Designing a nanobody against a Eubacterium phage protein

A surface that mixes charged, polar and greasy groups poses a chemical problem: a binder must cover the nonpolar parts while compensating the polar ones for the water they lose. This target, a phage protein from Eubacterium (possibly just one domain), presents such a site, formed mainly by two helical stretches and a short loop. The binder is a 112-residue nanobody. All structures here are computed, and the effect of each sequence change is inferred from those models rather than measured.

Target sequence: MNIEVKIVEYLNKNGFKAYANVPSDRPNSFVTVERTGGSNDSVVIDRPTVAIQAWADKRLSASELAYSIRDALIGMVSEVNICKVSINSIYNYPDPESGSNRYQLVVDFVTT

Starting nanobody sequence: EVQLVESGGGLVQAGGSLRLSCVASGIISSDSAMAWYRQPPGNERDWVATIYRSLKMYADSVKGRFTVSRDNAKNTLYLQMNSLEPEDTATYYCWDYRAGIWGQGTLVTVSS

In silico complex, binder last:
């Protein structure tokens, strides 16, 4: 499966404004999703590592968005072909180019 | 062991108001995201609102009419529903993302 597409669809279904790329017409708060790595153990099993970024108008708002995303992502184990979701880390990650307030989650999945 | 019990549903005329409650039995994290979903007759369960600390998010169809709140001392999640419309007719469910559990639901019927 394409894990980025699955995460974007899941998050939008759960009330987050999630995208695979930063949209040109940006909401005041939104979420971006990017696969950054991982391994493919077999034809059937994939172990993606995904960066998920919570963008908001204020640092505290980005933090609260990130923690609500964390809780939503843990629920993805109920989704078809999602075997495991592990929240690796959550941290303040301001965008150096724009200075925009942003938190990042690094999430490890096991998928089939 | 945690259980969620929704209440406060019923029959109401369009333009009316209802307040739903979701009481958790057992120990739940005061730092978990909680949400309301609804399932209209013959349809899939749709997201309505999420609360995490000061963050409150709403589906576009309910924004300005519904308010989510939480009383951690009572282990209770609330949904204040104002200006109700027939399209709000559904079984309403509460969800705790960290416990990964649903309530049994409470039926809301809005007559025109």
């Amino acid at each position: 499966m394409n894990i980025e597409v699955k995460i974007v669809e899941y998050l939008n279904k759960n009330g987050f404004k999630a995208y695979a790329n930063v949209p040109s017409d940006r909401p005041n708060s939104f979420v971006t999703v990017e696969r950054t790595g991982g391994s493919n153990d077999s034809v059937v099993i994939d172990r993606p590592t995904v960066a998920i970024q919570a963008w908001a108008d204020k640092r505290l708002s980005a933090s609260e968005l990130a923690y609500s995303i964390r809780d939503a992502l843990i629920g993805m184990v109920s989704e078809v072909n999602i075997c495991k979701v592990s929240i690796n880390s959550i941290y303040n990650y301001p965008d150096p180019e724009s200075g925009s307030n942003r938190y990042q989650l690094v999430v490890d999945f096991v998928t089939t | 062991e945690v259980q969620l019990v929704e209440s406060g549903g019923g029959l109401v005329q369009a333009g009316g108001s209802l307040r739903l409650s979701c009481v958790a039995s057992g120990i739940i994290s005061s730092d978990s995201a909680m949400a309301w979903y609804r399932q209209p007759p013959g349809n899939e369960r749709d997201w309505v609102a999420t609360i995490y600390r000061s963050l409150k998010m709403y589906a576009d169809s309910v924004k300005g009419r519904f308010t989510v709140s939480r009383d951690n001392a009572k282990n209770t999640l609330y949904l204040q529903m104002n200006s109700l419309e027939p399209e709000d007719t559904a079984t309403y469910y509460c969800w705790d993302y960290r416990a990964g559990i649903w309530g049994q639901g409470t039926l809301v019927t809005v007559s025109s």

Numbering runs sequentially along each chain and follows no antibody scheme. In the starting model, the nanobody's CDR2 lies along target residues E64, Y67 and S68, while CDR1 and CDR3 converge on target D71. Framework residues meet target N14 and G15. Every replacement is in the nanobody, and each variant is compared with the parent sequence, meaning the best design so far.

In CDR2, Y52 rests against target Y67 and S68, and L55 against target E64. Assume Y52->V and L55->M are introduced. Is binding predicted to drop? Yes, it is. The model cannot place this variant on the target with confidence, so no new contacts can be trusted. Valine may be too short to cover what the ring covers, though the methionine could also contribute.

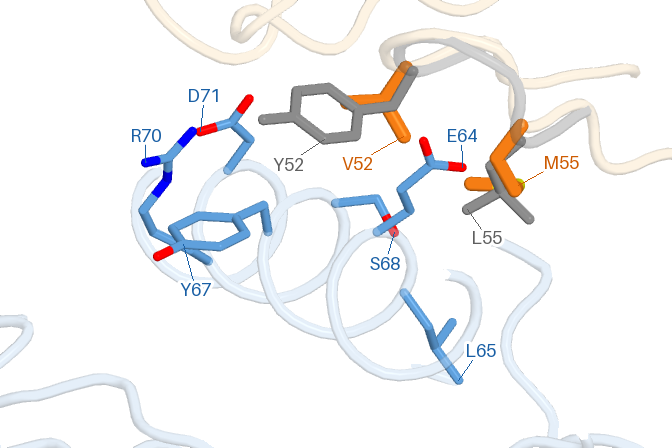
Y52->V and L55->M laid onto the parent's pose near target E64, L65, Y67 and S68, with old side chains gray, new ones orange and target residues blue. Here and below, any dashes link polar atoms that lie close in one sampled model; the discussion ignores those that don't recur across predictions.

Y52->I alone puts a branched aliphatic group where the ring meets target Y67 and S68. Would skipping it mean missing a better predicted binder? No, predicted binding declines, and no reliable pose emerges. Since only this position changes, a greasy side chain is apparently not enough here.

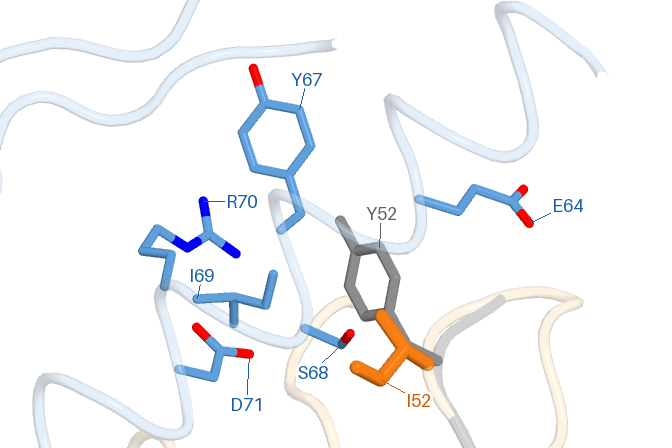
Y52->I laid onto the parent's pose near target Y67 and S68.

D31 in CDR1 only grazes target R70 and D71, while Y52 lies on target Y67 and S68. What do D31->P and Y52->F together do to predicted binding? They impair it, leaving the placement uncertain. Proline restricts the backbone and phenylalanine lacks a hydroxyl, and this pair cannot separate the two effects.

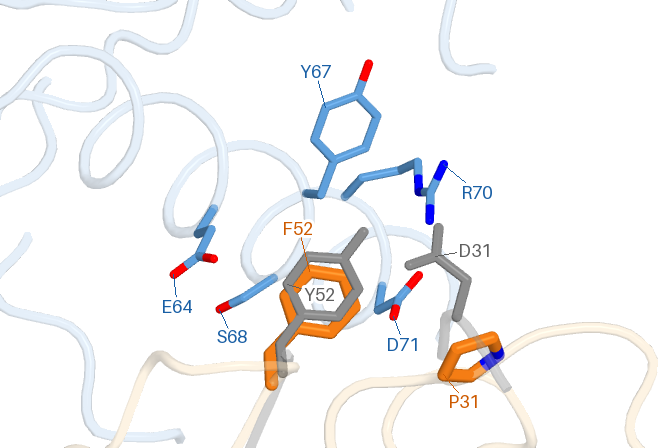
D31->P and Y52->F with target Y67, S68, R70 and D71.

Suppose Y52->F is made alone, keeping a ring to face target Y67 and S68. Is binding expected to fall? Yes, and the pose is again unreliable. The hydroxyl seems to matter, although the parent's contacts do not explain why: they show no hydrogen bond from Y52 to the target.

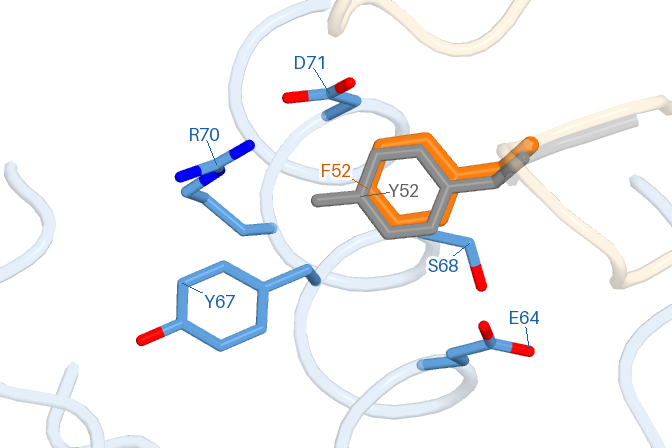
Y52->F with target E64, Y67 and S68.

S54 in CDR2 hydrogen-bonds to target E64, close to where Y52 meets target Y67 and S68. Would passing over Y52->K with S54->H forfeit a predicted gain? No, the pair is predicted to bind less well and has no dependable pose. Flexible, charged lysine is probably a poor substitute for the ring, so the result says little about histidine at 54.

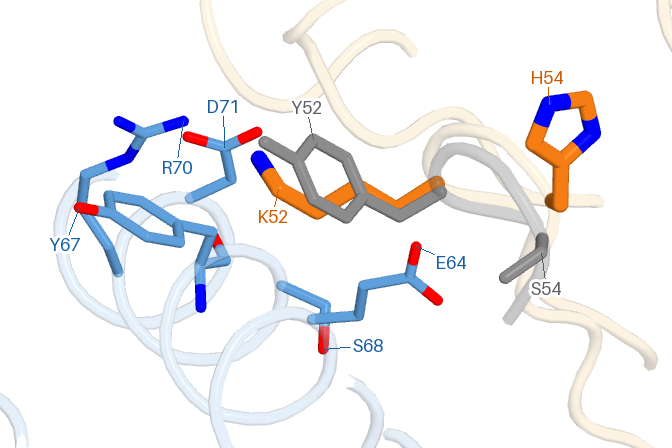
Y52->K and S54->H laid onto the parent's pose near target E64, Y67 and S68.

Y97 in CDR3 packs against target D71 and A72 and hydrogen-bonds to target N14. How does Y97->D, combined with Y52->I at the target's Y67 and S68, affect predicted binding? It weakens it, and the model finds no convincing arrangement. Aspartate would bring a negative charge near target D71, but the isoleucine is already unfavorable by itself.

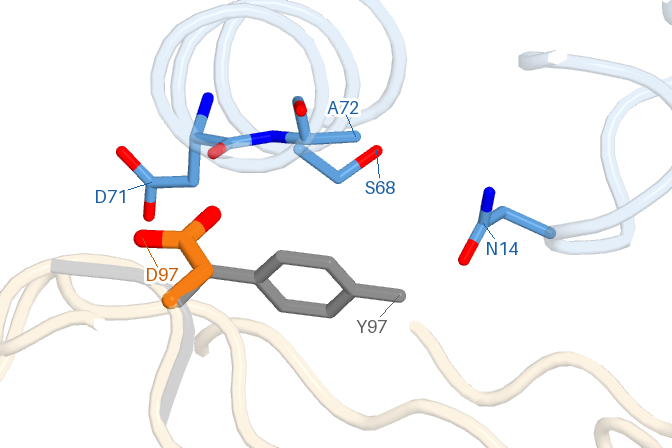
Y97->D laid onto the parent's pose near target N14, D71 and A72.

Assume S54->T and Y97->N are introduced, altering the hydrogen-bond partners of target E64 and N14 respectively. Is binding predicted to drop? Yes, with no trustworthy pose. Both new residues can form hydrogen bonds, but asparagine offers much less surface to target D71 and A72. That is a plausible cause, though threonine's share is unknown.

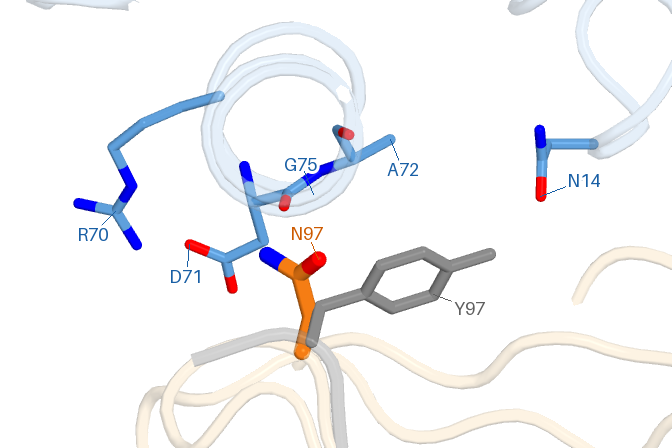
Y97->N laid onto the parent's pose near target N14, D71 and A72.

S32 in CDR1 makes only glancing contact with target D71, which Y97 packs against. Would leaving out S32->G with Y97->N mean missing a stronger predicted binder? No, modelled binding declines and the placement is doubtful. Glycine may loosen the loop, but two losses sharing the asparagine point tentatively to position 97.

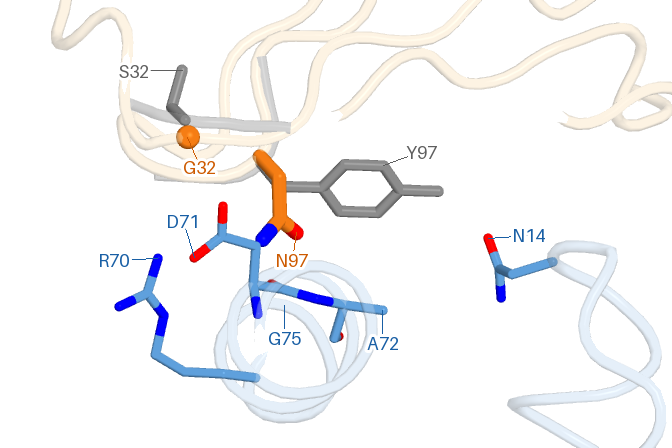
S32->G and Y97->N laid onto the parent's pose near target N14, D71 and A72.

Y52->S and S54->G shrink the side chains that meet target Y67, S68 and E64. What is the predicted effect on binding? It suffers, and the model settles on no secure pose. Serine retains a hydroxyl without the ring's reach, and glycine has no side chain to offer E64, so CDR2 probably loses both packing and a hydrogen bond.

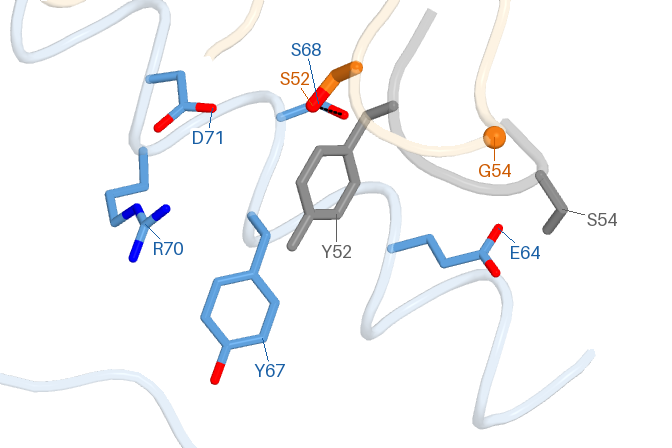
Y52->S and S54->G with target E64, Y67 and S68.

D31 sits at the fringe of target R70 and D71, and Y97 touches target N14, D71 and A72. If D31->R and Y97->S are made, is binding expected to weaken? Yes, and the pose is uncertain. Arginine could be attracted by D71 or repelled by R70, while serine gives up the ring's packing. Neither replacement is tested alone.

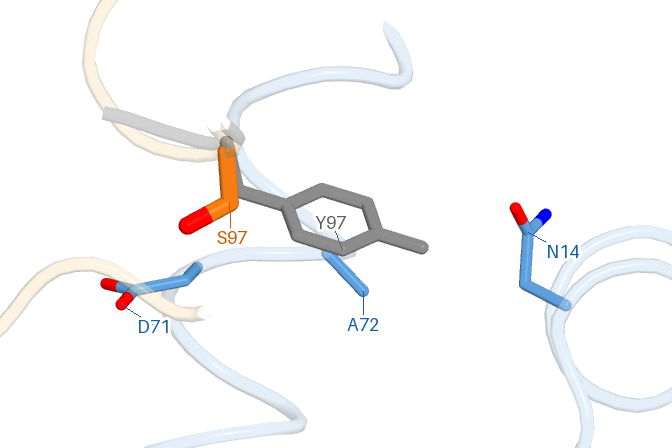
Y97->S laid onto the parent's pose near target N14, D71 and A72.

Y97->H by itself offers a different ring in place of the one touching target N14, D71 and A72. Would omitting it cost a predicted improvement? No, computed binding declines, without a credible pose. Aromaticity and hydrogen-bonding ability evidently do not suffice; histidine may be too small or too polar for this spot.

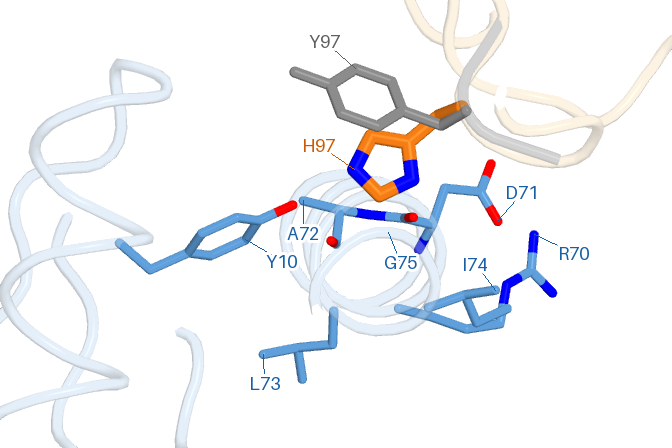
Y97->H laid onto the parent's pose near target R70, D71 and A72.

R53 in CDR2 just brushes target E64, next to Y52 on target Y67 and S68. How do Y52->F and R53->K affect predicted binding? They reduce it, and the complex cannot be modelled confidently. Lysine conserves the charge but does not rescue the phenylalanine, which is unfavorable alone.

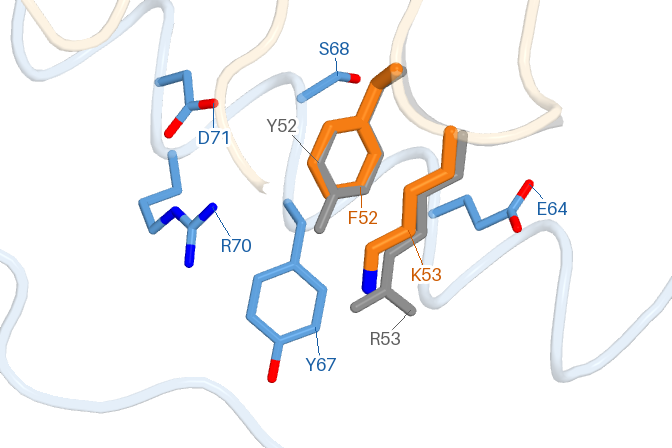
Y52->F and R53->K laid onto the parent's pose near target E64, Y67 and S68.

Assume Y97->F removes the hydroxyl from the residue that hydrogen-bonds to target N14 and packs against target D71 and A72. Is binding predicted to drop? No, it is predicted to rise greatly, and this variant becomes the parent sequence. F97 keeps the packing and loses the hydrogen bond, while the nanobody's S54 gains a backbone hydrogen bond to target E64. The position seems to favor a large nonpolar ring, consistent with the losses for smaller polar residues. Perhaps the hydroxyl costs more to strip of water than its bond repays, or prevents the nanobody from seating fully.

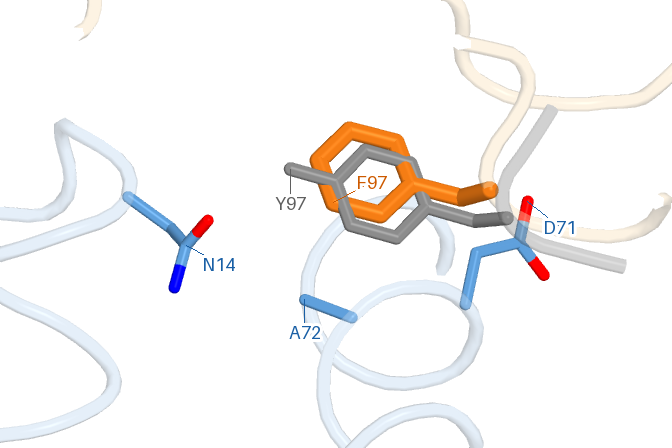
Y97->F with target N14, D71 and A72.

R53->T shortens and neutralizes a side chain that scarcely reaches target E64. Would skipping it mean missing a better predicted binder? No, predicted binding falls below that of the F97 parent. T53 does form a hydrogen bond to E64, but the nanobody's L55 loses its backbone hydrogen bond to the same residue. That trade, or the loss of positive charge near the glutamate, may explain why a new contact brings no gain.

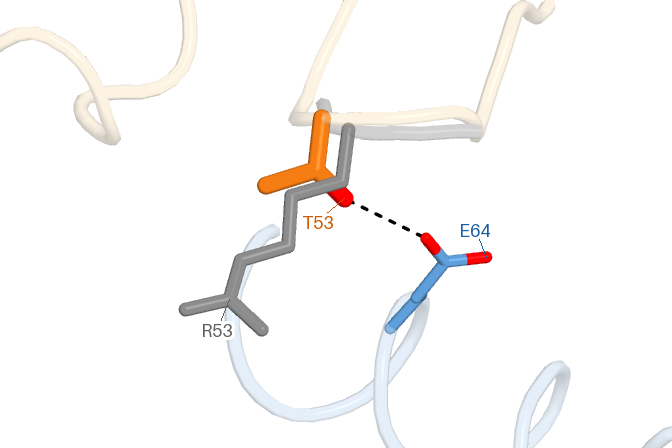
R53->T with target E64.

S29 in CDR1 has no lasting contact with the target, whereas S54 makes both side-chain and backbone hydrogen bonds to target E64. What do S29->A and S54->H do to predicted binding? They improve it, and both join F97 in the parent sequence. H54 preserves both hydrogen bonds and adds packing against E64, while A29 stays out of steady contact. Histidine is the likelier contributor, since it supplies polar groups and a flat surface, but neither replacement is isolated. Its earlier appearance in a losing variant came with the removal of Y52.

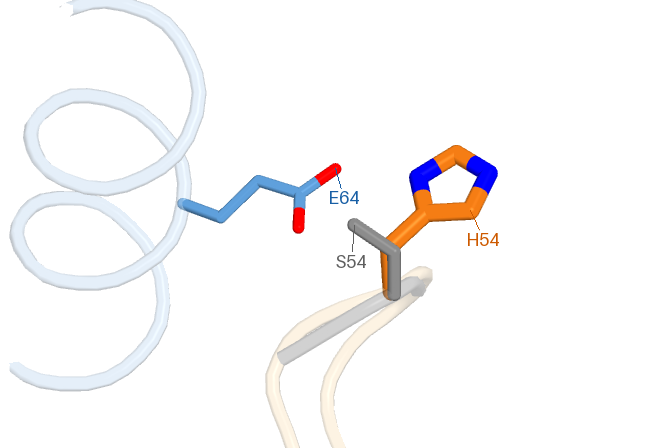
S54->H with target E64.

R98 in CDR3 packs against target D71 and forms a salt bridge with it, despite lying near the positive target R70; D31 touches D71 only lightly. Suppose D31->E and R98->N are introduced. Is binding predicted to drop? Yes, sharply. N98 merely skims target D71 and I74, E31 has no steady contact, and the nanobody's H54 loses its backbone hydrogen bond to target E64. The salt bridge and packing are probably worth more than any relief from repulsion by R70, though E31 may share the blame.

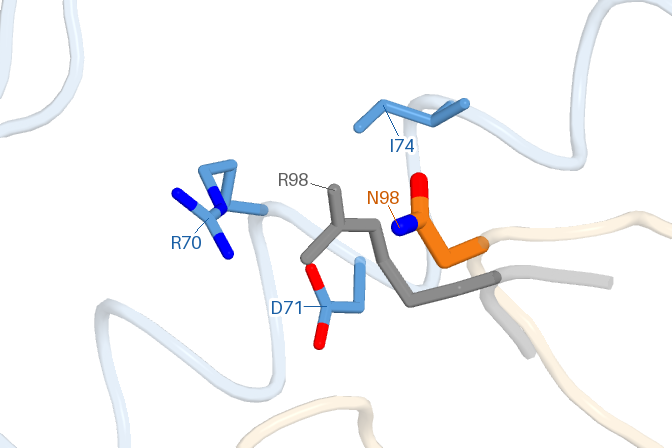
R98->N with target R70, D71 and I74.

F97 lies against target D71 and A72, and D31 at the edge of D71. Would setting aside D31->S with F97->H mean missing a predicted gain? No, predicted binding declines steeply and no reliable pose remains. Serine's part is unresolved, but the result agrees with the earlier loss for histidine alone at 97, again suggesting a need for a larger, less polar ring.

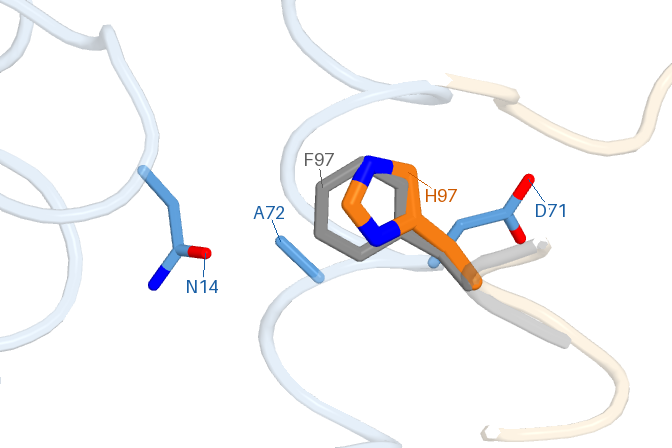
F97->H laid onto the parent's pose near target N14, D71 and A72.

The best design overall carries S29->A, S54->H and Y97->F. It is predicted to bind far better than the starting nanobody, although its modelled interface is only moderately confident.

Final nanobody sequence: EVQLVESGGGLVQAGGSLRLSCVASGIIASDSAMAWYRQPPGNERDWVATIYRHLKMYADSVKGRFTVSRDNAKNTLYLQMNSLEPEDTATYYCWDFRAGIWGQGTLVTVSS

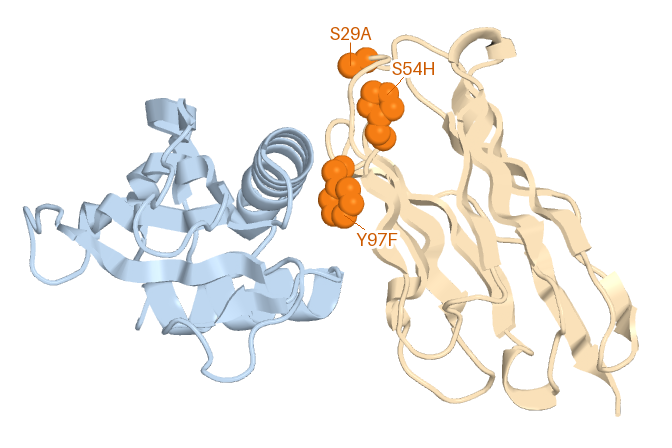
The final complex, with the target pale blue, the nanobody pale orange and side chains that differ from the start as orange spheres.

The predictions favor a binder that anchors on the target helix at both E64 and D71. Near target D71 and A72, they favor phenylalanine at nanobody position 97 and probably arginine at 98 for the salt bridge, with the backbone of A33 adding a hydrogen bond. Against target Y67 and S68, tyrosine at 52 outperforms every alternative tried. Around target E64, they favor keeping R53, histidine at 54 (tested successfully only alongside A29) and the backbone hydrogen bonds from 54 and 55. The nanobody's Y37, W47 and M57 complete the interface at target N14, G15 and F16, but are never varied.

The predictions argue against small polar residues at 97, against losing either the ring or the hydroxyl at 52, and tentatively against removing the charge at 98. They also discourage judging a replacement by hydrogen bonds alone: the largest predicted gain gives one up at the replaced position, while a replacement that makes a new one loses ground.